The target was the PqqD family protein of the HPr-rel-A system from Neptunomonas qingdaonensis, possibly a single domain of it.

Target sequence: MCLINMVDDSSSVFYSSVINMSTALVSIFDDMAVVHEPECDKVRVLSKSVVTVLDYLNRGNKAEDQMLELIGKYCLSLSVHEKNQDESKAYLQHLIEQGIIKKLHDSL

Starting nanobody, numbered sequentially along the chain: QVQLAESGGGLVQPGGSLRLSCSASGGTSDFIRMGWYRQAPGKQRELVASIIDSDGGTTNYADSVKGRFTISRDNVEKRVYLEMNNLKPEDTAVYYCNAQDLVLEYWGQGTQVTVSS

Co-folded model of the target and the binder:
């Protein structure tokens, strides 16, 4: 199974990893990682920073503010004074578009 | 292998202007984010400006340069620019081009900017 399915009946927006990091085989090479999903036989090459964020998502789904903090810290290498929510949102949108992160249950 | 090359640095008087340019070569990567960092002697490297390739282009500027510096990018030519106006002695540093795709982060060798009266 390549996805973790979660039910969320709140009005909050949450995010999860498309990759099941509990079962993925991860090999680290300097600044990059090879991620193999054995159930669907997919192999992806991702930065160590993206894999770090996915590992956090494996510990539990994250709300948007938590996602933006993780992305700013790990993917954009921004210090506390350099953080920008709009920049982190744009990066998160790229990860969603690339099928790496998915947005869960959006209560209208 | 992607390589980044900076140009446009130099010596300028306070209040002057410079335009930095950075070009990417050696690959066909589409960069999610491009930007400029700087490092003055004895200081940590800091973000100056960055731009993410999204609808409308999302930018981030250090507070110390807001209103004076402008970042832009040309996705066709794989270039990023930093227009620096009203330069101050505090802007003296080595300026580094930075680019990111989903797999790697790339750095240029740096270009010296010196603002001296």

Nothing was measured in the laboratory: all structures and effects on binding were computed predictions.

## Candidate 1: positions 33 and 50

Arg33→Tyr in the binder's CDR1 and Ser50→Lys in CDR2 were together predicted to destabilize the complex severely. In the starting design, the initial baseline, Arg33 lay against the target's Leu76 and formed a salt bridge with its Glu87, which also accepted a hydrogen bond from Ser50. The variant could not be placed reliably. Tyrosine cannot form that salt bridge, and lysine may have been too long for the serine's site.

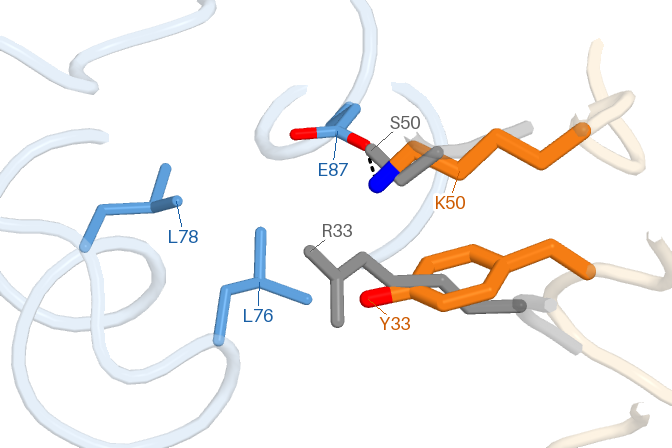
Arg33→Tyr and Ser50→Lys near target Leu76, Leu78 and Glu87, with old side chains in gray, new ones in orange and target residues in blue. Each close-up shows one of several predicted models, with close polar atoms joined by dashes; the description keeps to bonds found in a majority of the models.

## Candidate 2: positions 52 and 53

The CDR2 swaps Ile52→Leu and Asp53→Gly were predicted to diminish binding sharply. Ile52 had rested on the target helix bearing Glu87, Ala90 and Tyr91, while Asp53 made a backbone hydrogen bond to the target's His94. No dependable binding geometry emerged. Leucine branches farther from the backbone than isoleucine and glycine adds flexibility, so either could have unsettled the loop.

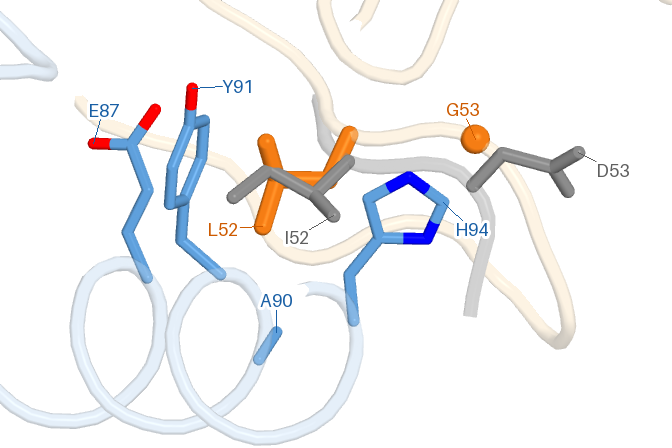
Ile52→Leu and Asp53→Gly beside target Glu87, Ala90, Tyr91 and His94.

## Candidate 3: position 33

On its own, Arg33→Lys was predicted to destabilize the complex greatly. Lysine kept the positive charge, yet the arrangement with target Leu76 and Glu87 gave way to an uncertain placement. Charge alone was evidently insufficient. The site probably depended on arginine's reach and its flat guanidinium group, which can donate several hydrogen bonds to a carboxylate.

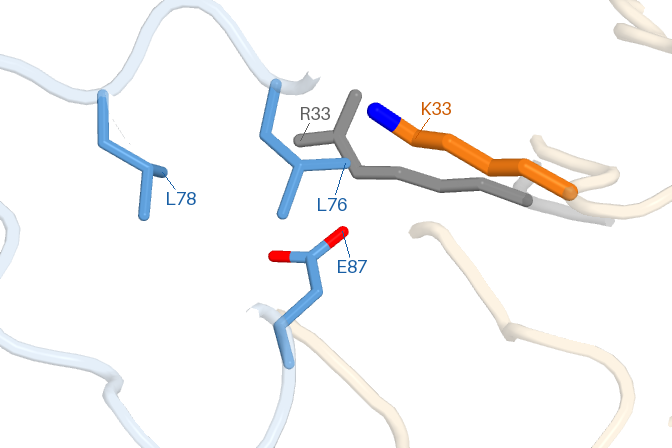
Arg33→Lys with target Leu76, Leu78 and Glu87.

## Candidate 4: positions 58 and 102

A steep loss of binding was predicted for Thr58→Ser in CDR2 combined with Leu102→Ile in CDR3. Thr58 had touched target Asp86 and Glu87. Leu102 had met target Gln98 and paired, backbone to backbone, with Ser47 on a target strand. The new contacts could not be established. Serine gave up a methyl group and isoleucine moved a branch next to the backbone, either of which might have spoiled a close fit.

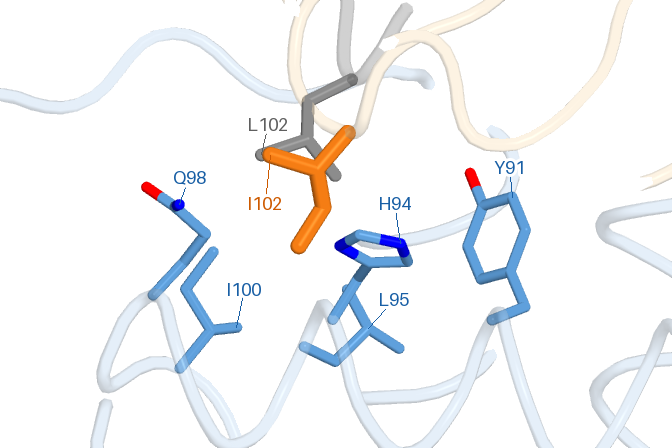
Leu102→Ile among target Tyr91, His94, Leu95, Gln98 and Ile100.

## Candidate 5: positions 33 and 59

Arg33→Asn, together with Thr59→Phe in CDR2, was predicted to destabilize the complex heavily. Thr59 had only grazed the target's Asn84, whereas Arg33 had supplied the salt bridge to Glu87. The variant found no convincing position. Short, neutral asparagine was a plausible cause, given that even lysine had substituted poorly, though phenylalanine may have contributed.

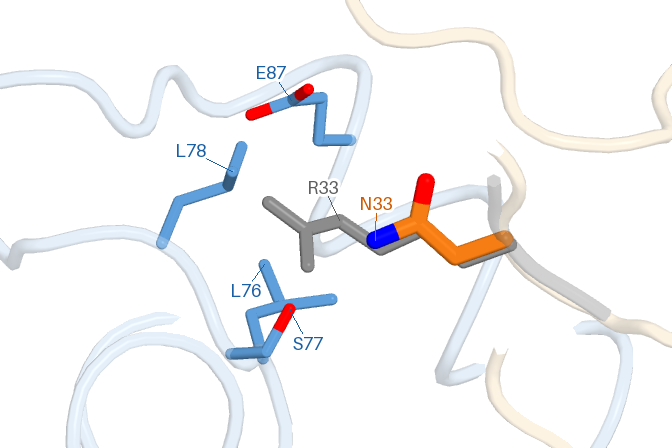
Arg33→Asn near target Leu76, Ser77, Leu78 and Glu87.

## Candidate 6: positions 32 and 58

Ile32→Val in CDR1 and Thr58→Val in CDR2 were predicted to stabilize the complex, and this candidate became the baseline. Val32 retained isoleucine's contacts with target Tyr91 and His94. Val58 kept those with Asp86 and Glu87 and added Ala90, while the binder's Leu102 gained contact with target Tyr91 and Leu95.

Valine resembles threonine in shape but has a methyl in place of the hydroxyl, which plausibly suited the nonpolar Ala90. The smaller residue at 32 may also have let the binder settle closer. Neither swap was tried alone, so the gain belonged to the pair.

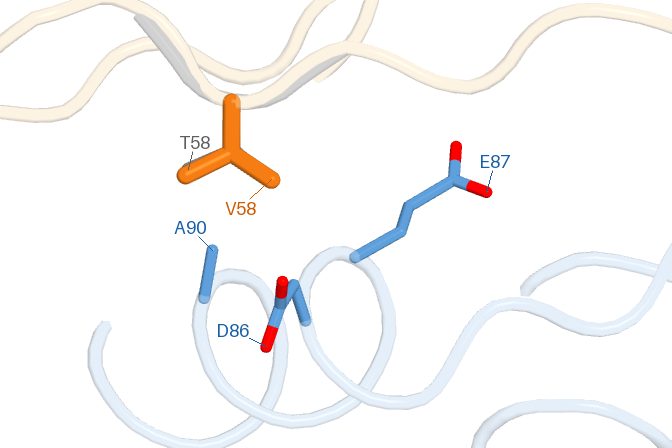
Thr58→Val beside target Asp86, Glu87 and Ala90.

## Candidate 7: positions 52 and 100

Binding was predicted to diminish drastically with Ile52→Phe and the CDR3 swap Gln100→Lys. The binder's Gln100 had hydrogen-bonded to the backbone of target Cys75, and Ile52 had fitted against Glu87, Ala90 and Tyr91. The variant's orientation was unresolved. An aromatic ring may have crowded the helix, and lysine may have been a poor stand-in for the neutral amide.

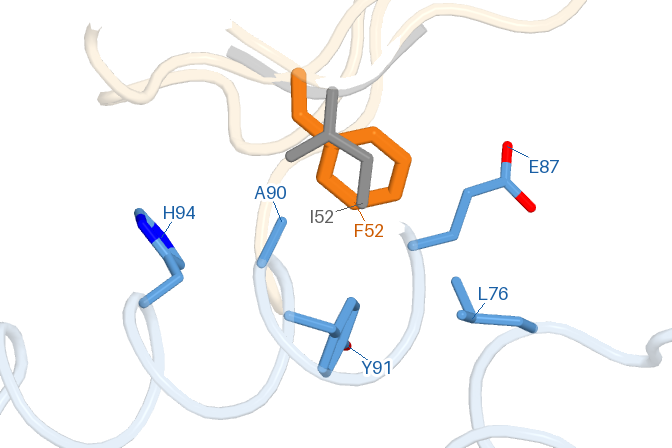
Ile52→Phe with target Leu76, Glu87, Ala90, Tyr91 and His94.

## Candidate 8: positions 56 and 101

Gly56→Pro in CDR2 and Asp101→Asn in CDR3 were predicted to boost binding, and both entered the baseline. Position 56 had no lasting contact with the target before or after, and position 101 merely brushed its Tyr91 in both forms. The contacts therefore did not explain the gain. Proline might have stiffened the loop, or removing a negative charge might have helped near an acidic target surface.

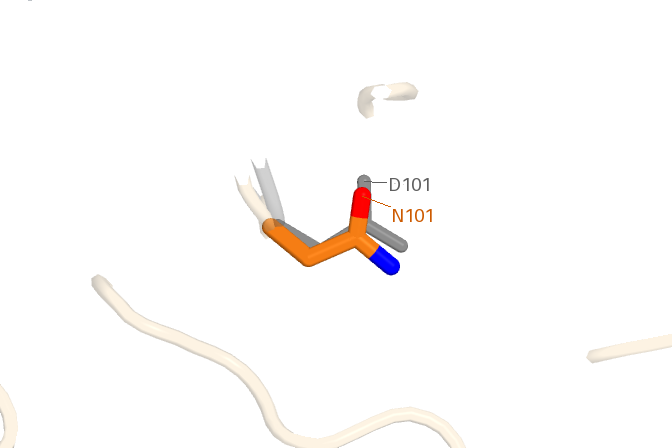
Asp101→Asn, with no target residue close enough to be drawn.

## Candidate 9: position 54

The single CDR2 swap Ser54→Thr was predicted to destabilize the complex, and was dropped. Serine had made glancing contact with target Ala90, and threonine lightly touched His94 as well. Meanwhile the binder's Ile52 lost its packing against Tyr91. The extra methyl seemed to shift the loop, trading a useful hydrophobic contact for a marginal one.

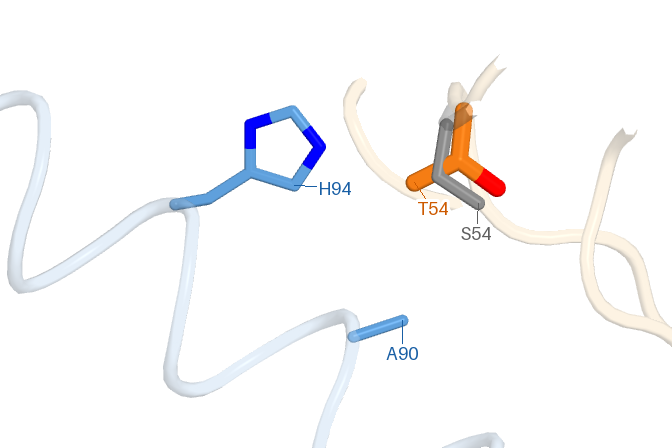
Ser54→Thr near target Ala90 and His94.

## Candidate 10: positions 53 and 57

Together, Asp53→Val and Gly57→Asp in CDR2 were predicted to diminish binding. Asp53 had lain against target His94 and made a backbone hydrogen bond to it. Val53 held no steady contact, and position 57 had none in either form.

Elsewhere, the binder's Ile52 lost packing with target Tyr91, Val58 with Ala90 and Asn60 with Glu87. New contacts, including Arg33 against Glu87 and Leu102 against His94, apparently did not compensate. The pattern suggested a displaced CDR2, without showing which swap had moved it.

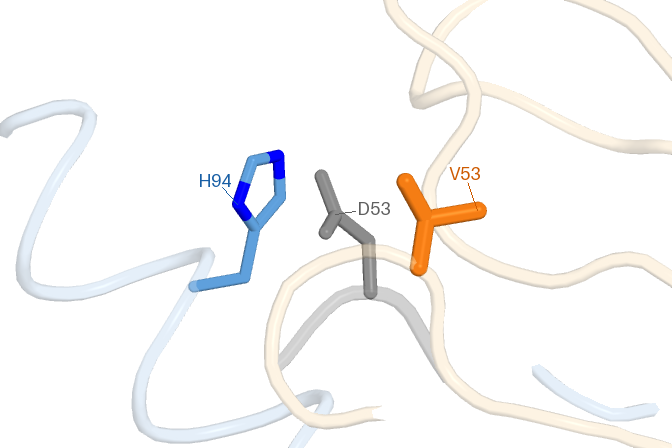
Asp53→Val beside target His94.

## Candidate 11: positions 58 and 102

Val58→Asn with Leu102→Val was predicted to destabilize the complex profoundly. In the baseline, Val58 covered target Asp86, Glu87 and Ala90, and Leu102 nestled among Tyr91, Leu95 and Gln98. No trustworthy arrangement remained. Asparagine put a polar amide at a site that had accepted valine, and the shorter residue at 102 probably could not fill leucine's space.

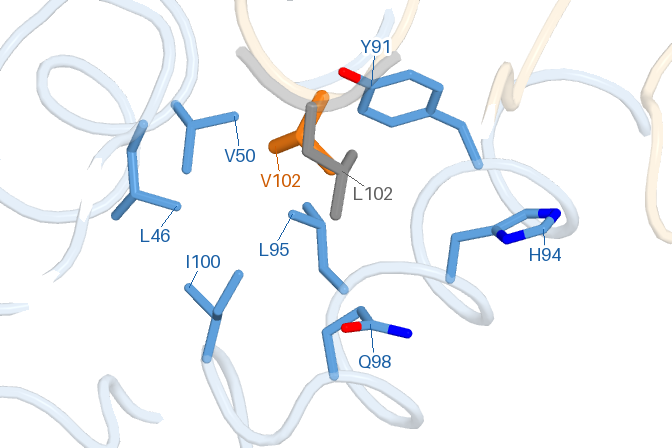
Leu102→Val, laid onto the baseline pose, near target Tyr91, His94, Leu95 and Gln98.

## Candidate 12: position 53

Asp53→Val alone was predicted to boost binding and joined the baseline. Val53 kept the backbone hydrogen bond to target His94, although the packing against that residue lapsed, as did the contact between the binder's Val58 and Glu87. These losses did not explain the gain, which may have come from shedding a negative charge or from valine's restraint on the backbone.

Candidate 10 had carried the same swap on the same baseline, so its setback pointed to Gly57→Asp. That position may have needed glycine's conformational freedom or its lack of charge.

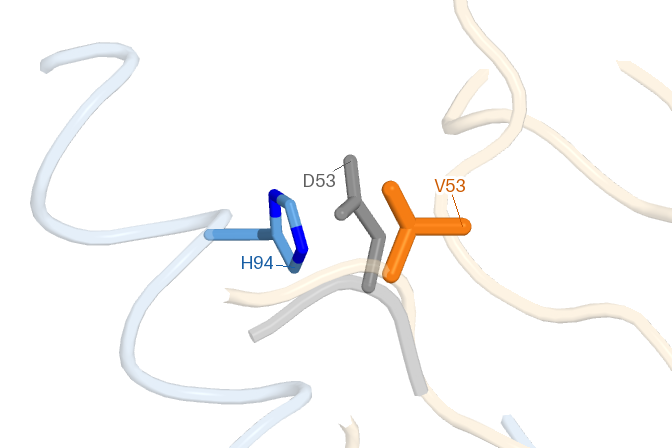
Asp53→Val and the target's His94.

## Candidate 13: positions 100 and 102

The CDR3 pair Gln100→Trp and Leu102→Tyr was predicted to diminish binding severely. Gln100 had bonded to the backbone of target Cys75, while Leu102 combined its Ser47 backbone pairing with packing against Tyr91, Leu95 and Gln98. The variant could not be seated with confidence. The aromatic side chains may have been too bulky for a loop lying so close to the target.

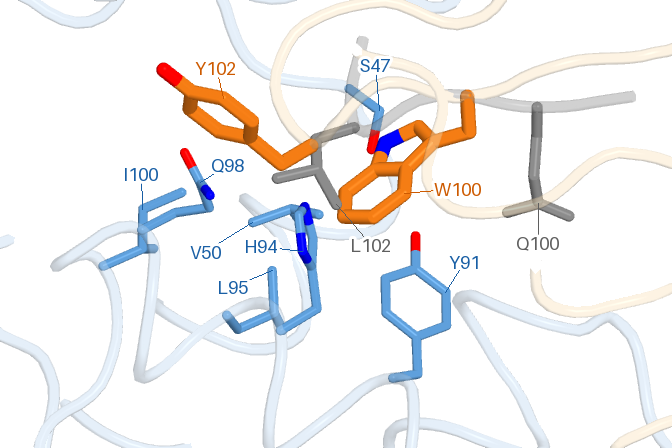
Gln100→Trp and Leu102→Tyr with target Ser47, Val50, Tyr91, His94, Leu95 and Gln98.

## Candidate 14: positions 53 and 58

For Val53→Ile plus Val58→Arg, the prediction was a strongly destabilized complex. Val53 had held target His94 through a backbone hydrogen bond, and Val58 had sat against Asp86 and Ala90. What replaced these contacts was unclear. Arginine might seem a natural partner for Asp86, but its length may have been unsuited to this compact site. An effect of isoleucine could not be excluded.

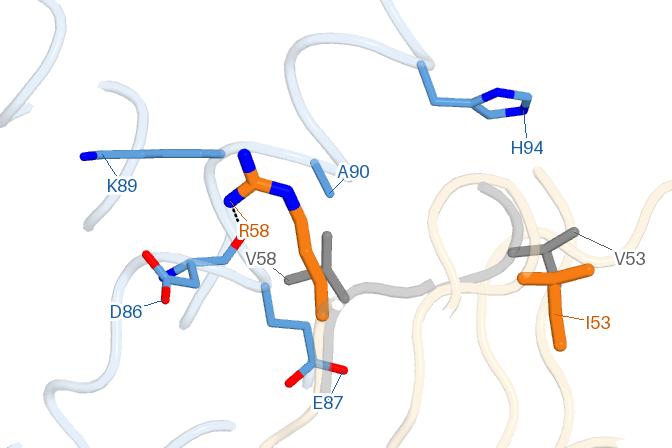
Val53→Ile and Val58→Arg near target Asp86, Glu87, Lys89, Ala90 and His94.

## Candidate 15: positions 52 and 103

Ile52→Thr and the CDR3 swap Val103→Ala were predicted to diminish binding greatly. Ile52 had leaned on the target helix around Tyr91, and Val103 on the target's strand residues Met32 and Val45. The variant had no well-defined placement. Both swaps removed nonpolar surface, probably weakening separate hydrophobic anchors at once.

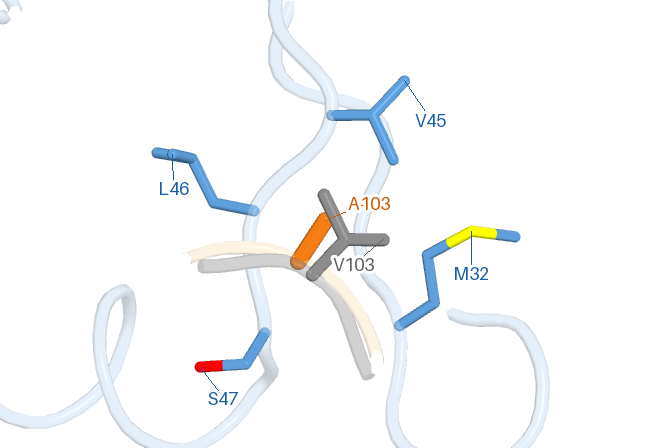
Val103→Ala beside target Met32, Val45, Leu46 and Ser47.

## Candidate 16: positions 50 and 102

A large destabilization was predicted when Ser50→Tyr accompanied Leu102→Val. Neither Ser50's hydrogen bond to target Glu87 nor Leu102's fit around Leu95 could be traced in the uncertain structure that resulted. Tyrosine offered a hydroxyl, but much farther from the backbone than serine's. Valine at 102 again featured in a major loss, though again with a second swap.

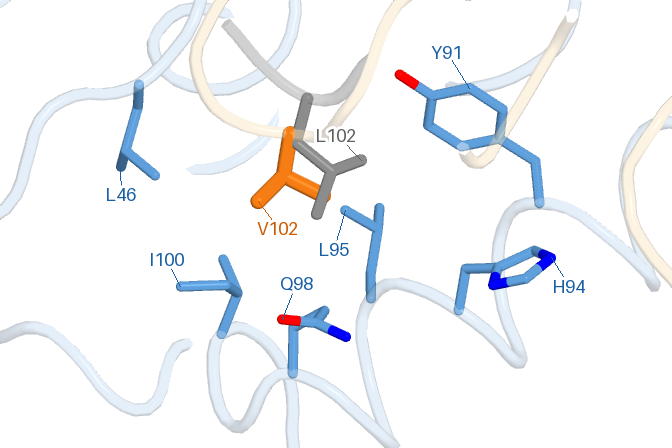
Leu102→Val among target Leu46, Tyr91, His94, Leu95 and Gln98.

## Candidate 17: positions 32 and 33

The neighboring CDR1 swaps Val32→Ala and Arg33→Lys were predicted to diminish binding sharply. Val32 had contacted target Tyr91 and His94, and Arg33 had bridged to Glu87 while resting on Leu76. The variant's position was again doubtful. Lysine alone had produced a large loss in the starting design, so little could be inferred about alanine.

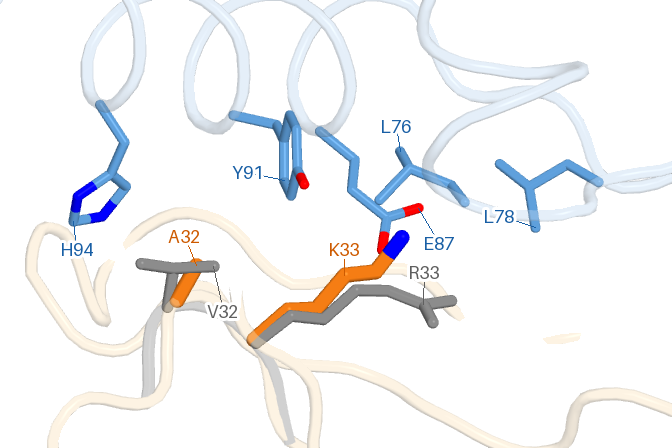
Val32→Ala and Arg33→Lys, laid onto the baseline pose, with target Leu76, Leu78, Glu87, Tyr91 and His94.

## Candidate 18: positions 52 and 58

Ile52→Leu and Val58→Leu were predicted to destabilize the complex severely. The original side chains had flanked target Ala90, with Ile52 also meeting Glu87 and Tyr91, and Val58 meeting Asp86. No reliable complex emerged with the leucines. Since both swaps preserved hydrophobic character, shape was the likelier problem.

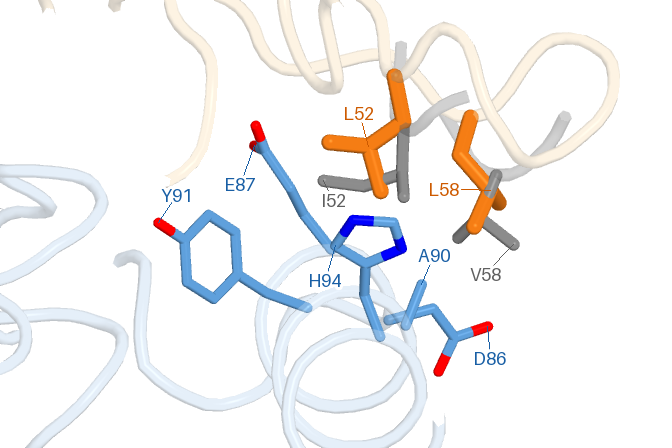
Ile52→Leu and Val58→Leu along target Asp86, Glu87, Ala90, Tyr91 and His94.

## What the predictions favored

The best design was candidate 12, carrying Ile32→Val, Asp53→Val, Gly56→Pro, Thr58→Val and Asp101→Asn. It had a confidently modelled interface and was predicted to bind far better than the starting nanobody.

Final sequence: QVQLAESGGGLVQPGGSLRLSCSASGGTSDFVRMGWYRQAPGKQRELVASIIVSDPGVTNYADSVKGRFTISRDNVEKRVYLEMNNLKPEDTAVYYCNAQNLVLEYWGQGTQVTVSS

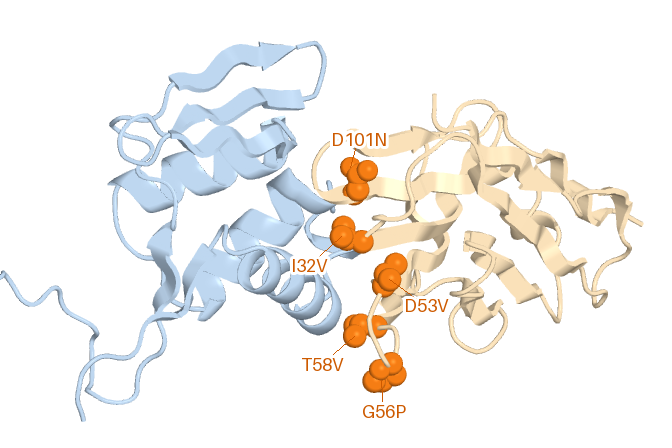
The whole final complex, with the target in pale blue, the binder in pale orange and side chains that differ from the start as orange spheres.

The predictions favored a polar network around the target's Glu87, made by the binder's Arg33, Ser50 and Asn60. Arginine at 33 had the most direct support, since even lysine could not replace it. Hydrogen bonds from framework Leu47 and Asn60 to target Glu82, and from the binder's Gln100 to target Cys75, completed this side of the interface.

Along the target helix from Asp86 to Gln98, the preference was for compact, branched hydrophobic side chains: Val32, Ile52 and Val58, with Val53 bonding through the backbone to His94. In CDR3, Leu102 joined that helix to the target strand at Ser47, while Val103 and Leu104 covered the target's Met32.

The predictions argued against replacing Arg33, enlarging Ser54 or putting aspartate at 57. They also disfavored candidates with long or aromatic residues at 50, 58 or 100, a smaller one at 103, or any tested replacement for Ile52 or Leu102, although that evidence came from paired swaps. Predicted gains came from modest changes that left the central salt bridge and hydrophobic anchors in place.